Engineer: The target is shikimate kinase from Parabacteroides distasonis.

Target sequence: MKRVFLVGYMGAGKTTVGKELAKLAGLSFIDLDYYIEGRYHKAVSQIFAERGEEAFREIERNMLHEVAEFEDVLISTGGGAPCFFDNMEFMNASGTTVYLKVSVEELAKRLELCKHTRPVLKGRSGEELRAFIAESLEKRNPFYTKASITFDAEKMLTESDVHDISNALMKIL

Starting binder: MSRIKRVFMKAFEEFKEDPDKDSEDAKEFLLFFIDNFGGELETKEEKKLLQELLAEFTRYAKENGLDDFFKFQ

Here is the predicted structure of the unmutated complex.
């Protein structure tokens, strides 16, 4: 029985690598946010907006405990999930945790290519957001580095890069 | 004006001005701010501000037919 959890910041490639790795490893892929949405019949953004962060994080913890009961799964977690309650300790006790590590500069670059965030990340307001991302990652680092495996995911420009990363991870799971 | 409100409101105005925006764009907008600012705010006032900003965007999305991501069947 194998259980893998992917942790890391938004833009680190958790869903992209997660789907490919699950396929290679013969695991079922679960996106925790999609799982929450299916269970609550609401978008996670709607839950967050209606109930606030504290209620959302309790829901997220409860759903993490639910999906951890499945066998032979790869679970992609949202960027904040590892940072609340004892979620990292729980995941480490339940399976293998993998931190997909990407630099602040590369994360910012990837987010700038996204249609809906590109205008925010350019110019003066973009500098403020990049500084916020750097501060956020510094605060999250103590949680992400609790993962059993830290993997360098800096180079992820092509489908070939995703396949190479997924194969390398497959070899060390 | 707080840092989060400045960034959010600038991005929101640019979103409104985008003639090609769709429901997926609205979903990704909300997720971006949740992922980048959720859990990073220290005070009750800041947490409430984020919640209010997300609610304001959500209301805009519903009023403008950009709300397919709220429809679970």
């Amino acid at each position: 029985m194998k259980r893998v959890f992917l942790v890391g910041y938004m833009g680190a490639g958790k869903t992209t690598v997660g789907k490919e790795l699950a396929k290679l490893a013969g695991l079922s892929f679960i996106d925790l946010d999609y799982y929450i949405e299916g269970r609550y019949h609401k978008a996670v953004s709607q839950i967050f907006a209606e109930r606030g962060e504290e209620a959302f994080r309790e829901i997220e913890r409860n759903m993490l405990h639910e999906v951890a009961e499945f066998e032979d799964v790869l679970i992609s977690t949202g960027g904040g999930a590892p940072c609340f309650f004892d979620n990292m300790e729980f995941m480490n006790a339940s399976g293998t945790t993998v931190y997909l590590k990407v630099s602040v500069e590369e994360l910012a670059k990837r987010l700038e290519l996204c249609k809906h965030t590109r205008p925010v990340l350019k110019g003066r307001s973009g500098e403020e957001l990049r500084a916020f991302i750097a501060e956020s990652l510094e605060k999250r680092n103590p949680f992400y580095t609790k993962a059993s495996i830290t993997f360098d995911a800096e180079k992820m420009l092509t489908e070939s890069d995703v396949h190479d990363i997924s194969n390398a991870l497959m070899k060390i799971l | 004006m707080s840092r989060i409100k400045r960034v959010f409101m600038k991005a929101f105005e640019e979103f409104k001005e985008d003639p090609d925006k769709d429901s997926e764009d609205a979903k990704e907008f909300l997720l971006f701010f949740i992922d980048n600012f959720g859990g990073e705010l220290e005070t009750k006032e800041e947490k409430k501000l984020l919640q209010e900003l997300l609610a304001e965007f959500t209301r805009y999305a519903k009023e403008n037919g950009l709300d397919d991501f709220f429809k679970f069947q």

Analyst: Every structure and every shift in binding discussed here is a computational prediction rather than an observation.

Engineer: The first step puts glutamate in place of Leu54, in the binder's third helix. What happens?

Analyst: The variant is far less likely to bind, by the model. Leu54 rests against the target's Phe48, and with glutamate there is no reliable placement of the binder. A charged group probably pays heavily for giving up water beside an aromatic ring. The start remains the running best.

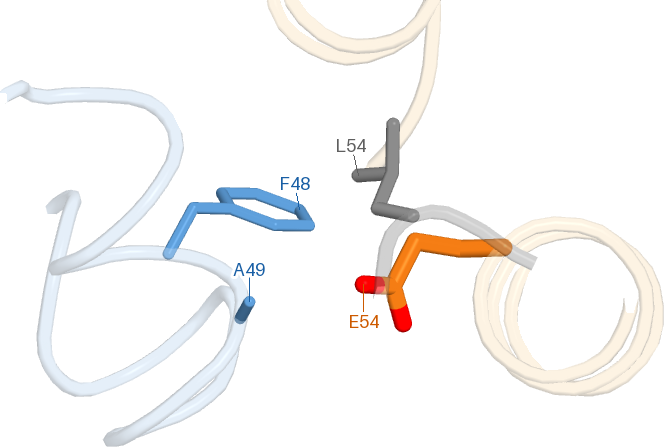
Glutamate in place of binder Leu54 near target Phe48 and Ala49, with the old side chain gray, the new one orange and target residues blue. Only one of the repeated predictions is pictured each time, with dashes for its possible hydrogen bonds; the text goes by what most predictions agree on, which may be fewer bonds.

Engineer: What about glutamine in place of Phe32 in the second helix, with phenylalanine in place of Gln51 in the third?

Analyst: That pair is far inferior by the score. Phe32 nestles among the target's Met10, Leu111, Thr117 and Leu129, while Gln51 hydrogen-bonds to the target backbone at Ala49 and Glu50. The variant's contacts are too uncertain to read. Losing either the nonpolar packing or the hydrogen bonds could be responsible.

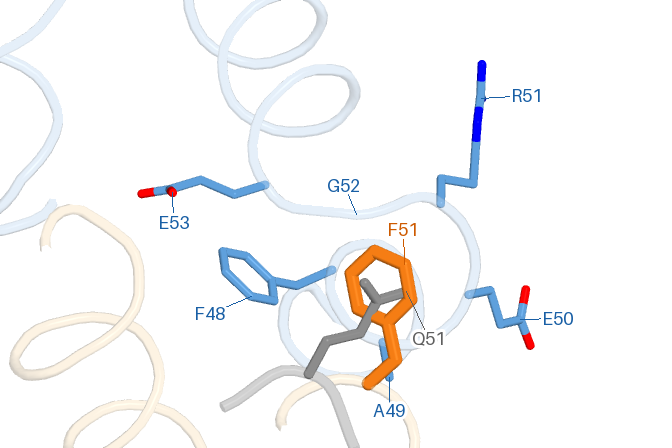
Phenylalanine in place of binder Gln51, beside target residues Phe48 through Glu53.

Engineer: And isoleucine in place of Lys27 in the second helix, with aspartate in place of Gly38 in the following loop?

Analyst: Binding is less likely, by the model, and no dependable arrangement emerges. Lys27 only grazes the target's Tyr34 and Glu37, and Gly38 lies lightly against its Phe48, Glu53, Arg57 and Arg140. Aspartate might crowd that turn or repel Glu53, but the two changes cannot be separated.

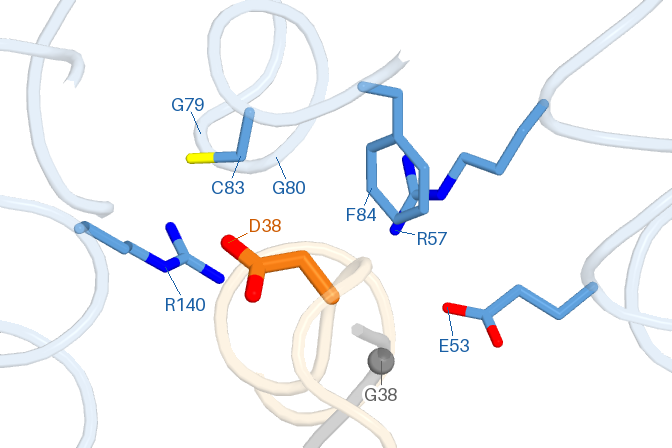
Aspartate in place of binder Gly38, with target residues including Glu53, Arg57 and Arg140.

Engineer: Next is lysine in place of Glu28 in the second helix, with arginine in place of Lys62 in the third.

Analyst: By the score it is far inferior. Glu28 has no consistent partner, Lys62 merely brushes the target's Gln46, and the variant's position is unresolved, so the contacts do not explain the loss.

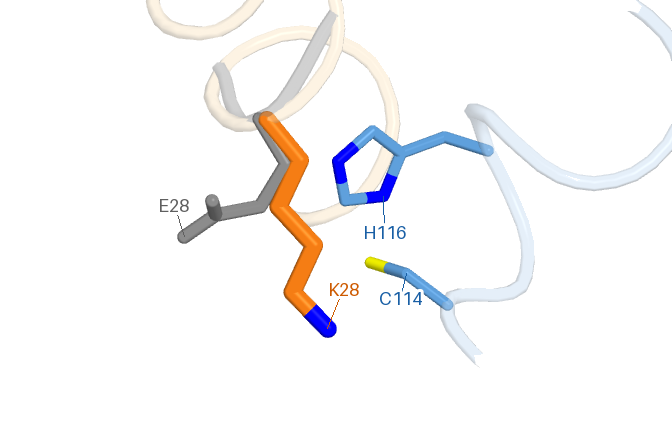
Lysine in place of binder Glu28, overlaid on the earlier pose near target Cys114 and His116.

Engineer: How about tyrosine in place of Lys27, with leucine in place of Phe70 in the fourth helix?

Analyst: This design is far more likely to bind, by the model, and becomes the running best. Where lysine hardly made contact, Tyr27 hydrogen-bonds to the target's Glu37 and lies against both it and Ala43. Leu70 keeps phenylalanine's contact with target Gln46 but gives up Ala43. Elsewhere, binder Val7 reaches target Glu128 and binder Phe32 and Phe33 reach target Val120, while binder Glu42 loses its salt bridge to Lys139. Tyrosine's ring and hydroxyl plausibly suit this partly polar patch, though either change may contribute.

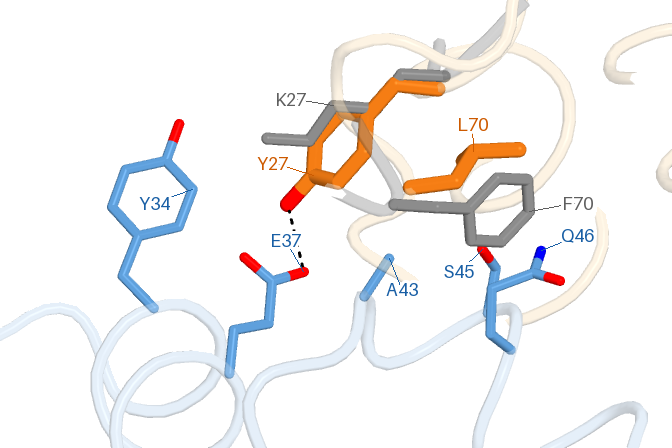
Tyrosine in place of binder Lys27 and leucine in place of Phe70, with target Tyr34, Glu37, Ala43, Ser45 and Gln46.

Engineer: On that design, what does lysine in place of Arg3 do, with histidine in place of Arg6, both in the first helix?

Analyst: They make binding much less likely, by the model. Arg3 lies on the target's Phe132 and forms a salt bridge with its Glu135, while Arg6 pairs with its Glu128. The variant has no trustworthy pose. Lysine lacks arginine's flat, charged end and histidine is mostly neutral, so either could loosen this helix's hold.

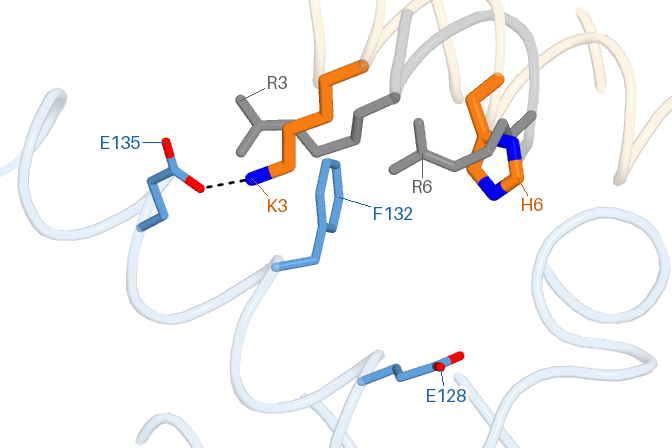
Lysine in place of binder Arg3 and histidine in place of Arg6, with target Glu128, Phe132 and Glu135.

Engineer: What of isoleucine in place of Leu31 in the second helix, with threonine in place of Phe72 in the tail?

Analyst: The result is far inferior by the score, with no clear docking. Leu31 only skims the target's Met10, Asp33 and Val44, and Phe72 just reaches its His41. Such light contacts leave the size of the drop unexplained.

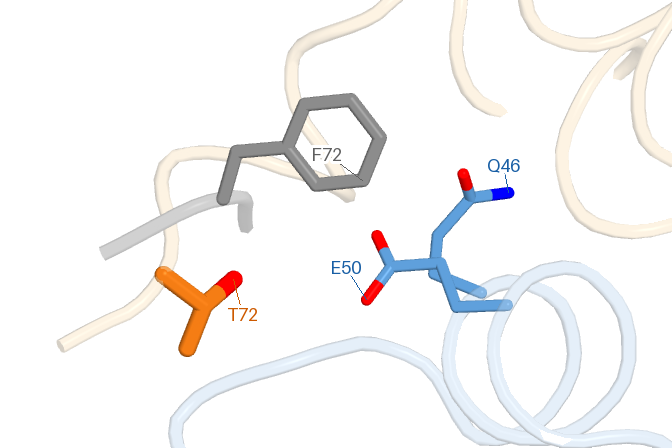
Threonine in place of binder Phe72, overlaid on the earlier pose with target Gln46 and Glu50.

Engineer: And leucine in place of Asn36, in the second helix?

Analyst: It is superior by the score and joins the running best. Asn36 hydrogen-bonds to the target's Tyr9 and touches both it and Phe132. Leu36 trades Tyr9 for the target's Met10 and Leu129 while keeping Phe132. These neighbours are all nonpolar, so filling the space between them appears to be worth more than the hydrogen bond.

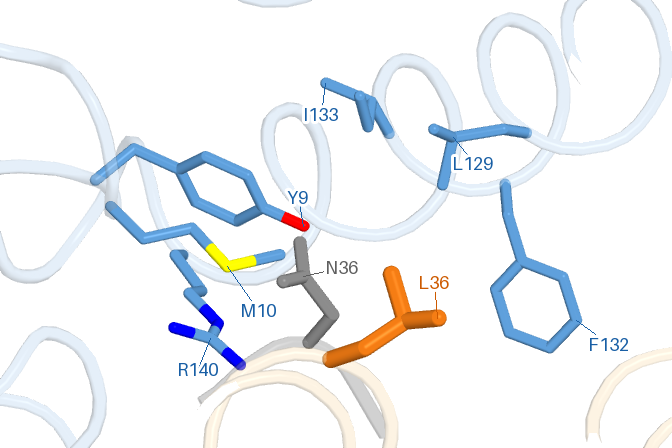
Leucine in place of binder Asn36, among target Tyr9, Met10, Leu129, Phe132, Ile133 and Arg140.

Engineer: Now take leucine in place of Glu40, in the loop after the second helix, with isoleucine in place of Leu54.

Analyst: By the model, that is far less likely to bind. Glu40 hydrogen-bonds to the target's Ser136 and forms salt bridges with its Lys139 and Arg140. Leu40 instead meets the target's Phe70, outside the usual site, which suggests the binder has moved. Leu54 touches target Phe48 and Ala49, whereas Ile54 holds no lasting contact. Either change could be behind the shift.

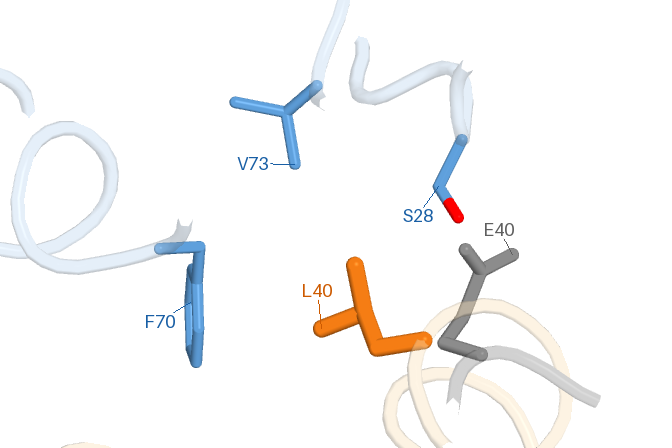
Leucine in place of binder Glu40, with the old binder overlaid on the new pose near target Ser28, Phe70 and Val73.

Engineer: What about tyrosine in place of Arg6, with alanine in place of Asp35 in the second helix?

Analyst: The score puts it far below the running best. Position 6 exchanges its salt bridge with target Glu128 for contact with target Arg124 and Ser125, although binder Arg3 picks up Glu128. Ala35 keeps aspartate's contact with target Met10 and its backbone hydrogen bond to Arg140. Binder Phe29 and Phe32 both leave target Val120, and binder Asp22 loses a salt bridge to Lys115. Those wider losses may matter, but neither change can be singled out.

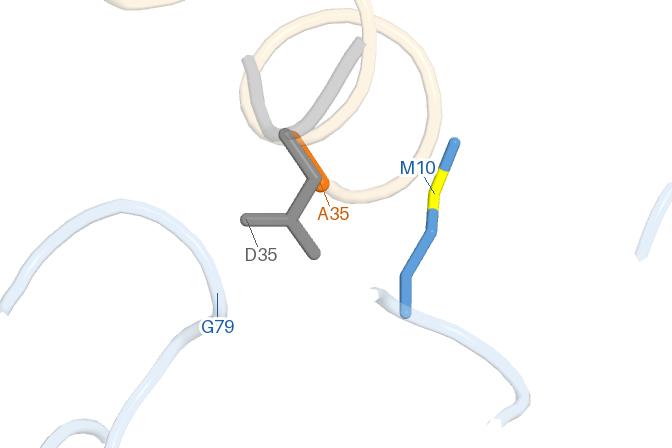
Alanine in place of binder Asp35, beside target Met10 and Gly79.

Engineer: What does leucine in place of Glu40 do alone?

Analyst: It leaves the design far less likely to bind, by the model, and without a settled position. Leucine cannot reproduce glutamate's polar bonds to the target's Ser136, Lys139 and Arg140, which this version of the binder seems to depend on.

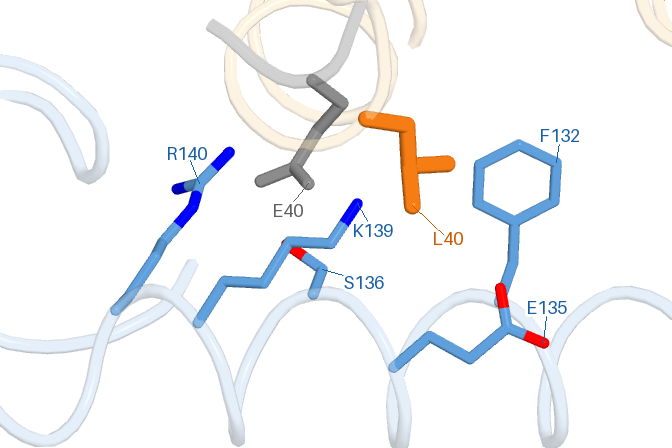
Leucine in place of binder Glu40, overlaid on the earlier pose with target Phe132, Glu135, Ser136, Lys139 and Arg140.

Engineer: Suppose leucine in place of Glu40 comes with alanine in place of Leu30 in the second helix and leucine in place of Thr58 in the third.

Analyst: Together they are superior by the score, and all three enter the running best. Leu40 gives up glutamate's polar bonds and lies along the target's Phe132, Glu135 and Ser136. Ala30 mostly withdraws from target Ser45, while Leu58 covers Ser45 and Gln46, replacing threonine's hydrogen bond to Gln46. Binder Glu14 gains target Pro119, binder Ile34 gains Val44, and the backbone of binder Gly39 bonds to Lys139.

Since Leu40 alone is harmful, one or both companions evidently offset that cost or alter its setting. Perhaps shrinking one side chain and enlarging another lets the helices seat differently.

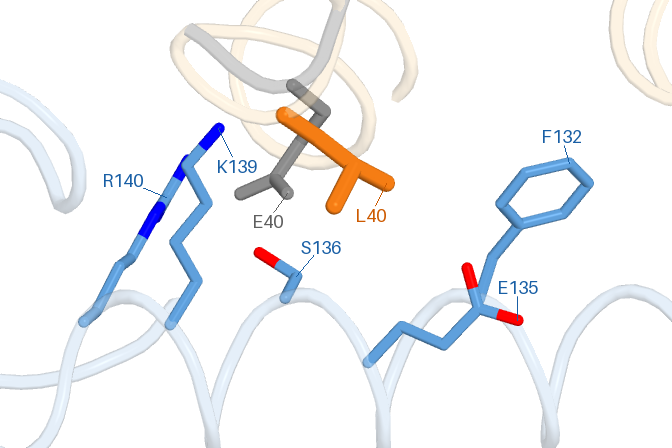
Leucine in place of binder Glu40, with target Phe132, Glu135, Ser136, Lys139 and Arg140.

Engineer: How does leucine in place of Phe29, in the second helix, fare?

Analyst: It is about as likely to bind, by the model, so the running best stands. Phe29 has no regular partner in this design, whereas Leu29 touches the target's His116. However, binder Asp35 loses a salt bridge to target Arg140, and binder Leu36 loses Ile133. The gains and losses may cancel.

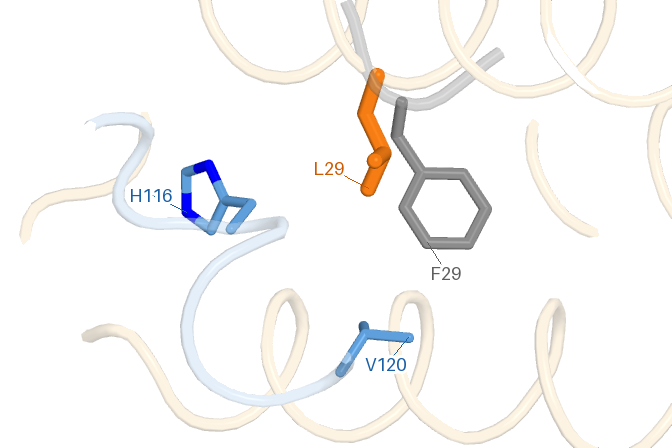
Leucine in place of binder Phe29, near target His116 and Val120.

Engineer: And histidine in place of Arg6, by itself?

Analyst: That is roughly level by the score and is not kept. His6 touches the target's Glu128 without arginine's salt bridge, but it also removes a positive charge near the target's Arg124, which may compensate. This points toward Lys3 as the trouble in the earlier pair, though the surrounding design now differs.

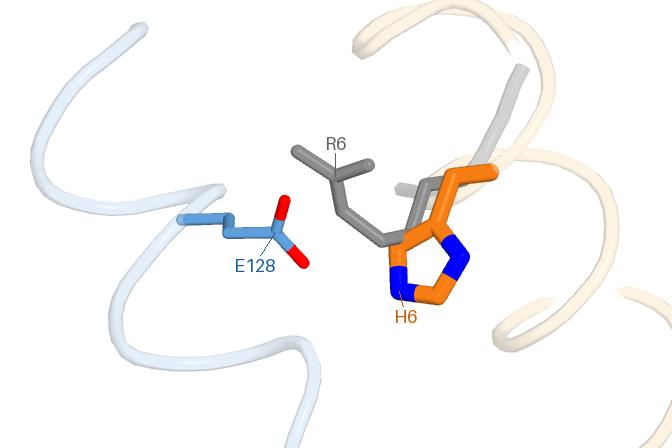
Histidine in place of binder Arg6, beside target Glu128.

Engineer: What about tyrosine in place of Ala11, in the first helix?

Analyst: The modelled likelihood of binding is essentially unchanged, so alanine stays. Ala11 scarcely reaches the target's Val120, while Tyr11 lies against its Leu121 and Leu129. Binder Gly39 loses its backbone bond to target Lys139, so the added packing may come at a price.

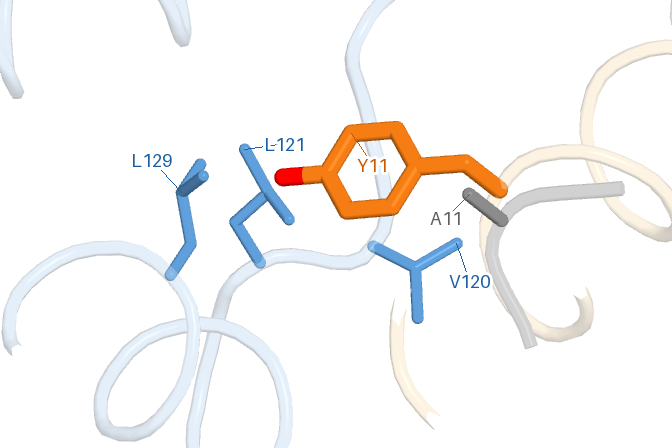
Tyrosine in place of binder Ala11, with target Val120, Leu121 and Leu129.

Engineer: Which design is best overall?

Analyst: The one carrying Tyr27, Ala30, Leu36, Leu40, Leu58 and Leu70. By the model it is far more likely to bind than the start, and its interface is predicted with confidence.

Final binder: MSRIKRVFMKAFEEFKEDPDKDSEDAYEFALFFIDLFGGLLETKEEKKLLQELLAEFLRYAKENGLDDFLKFQ

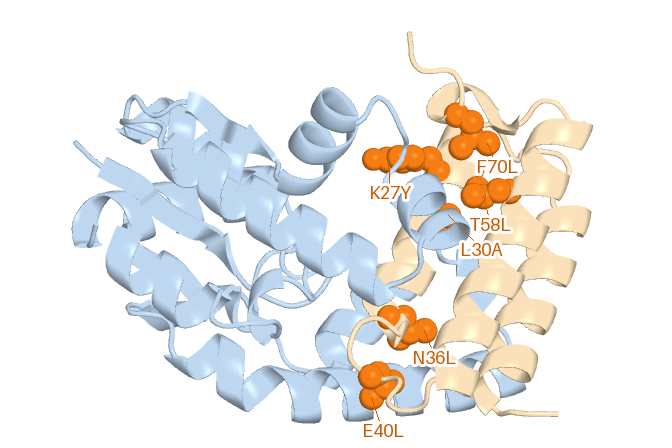
The whole final complex, with the target pale blue, the binder pale orange and side chains that differ from the start as orange spheres.

Engineer: So what does this target want from a binder?

Analyst: The predictions favor a nonpolar centre, with binder Phe32 and Leu36 against target Met10 and Leu129, and binder Ile34, Leu50 and Leu54 around target Phe48. At the edges they favor matched polar groups: binder Tyr27 with target Glu37, binder Arg3 with Glu135, binder Asp35 with Arg140, and binder Gln51 with the backbone of Ala49. Most of these are never changed alone, so their individual worth is uncertain.

Binder position 40 depends on context: leucine is favored only alongside Ala30 and Leu58, and glutamate does much better in the other comparisons. The predictions argue against a negative charge at position 54 and, less directly, against a polar residue at 32 or aspartate at 38. New contacts at positions 11 and 29 bring no predicted benefit, so touching more of the target is not enough in itself.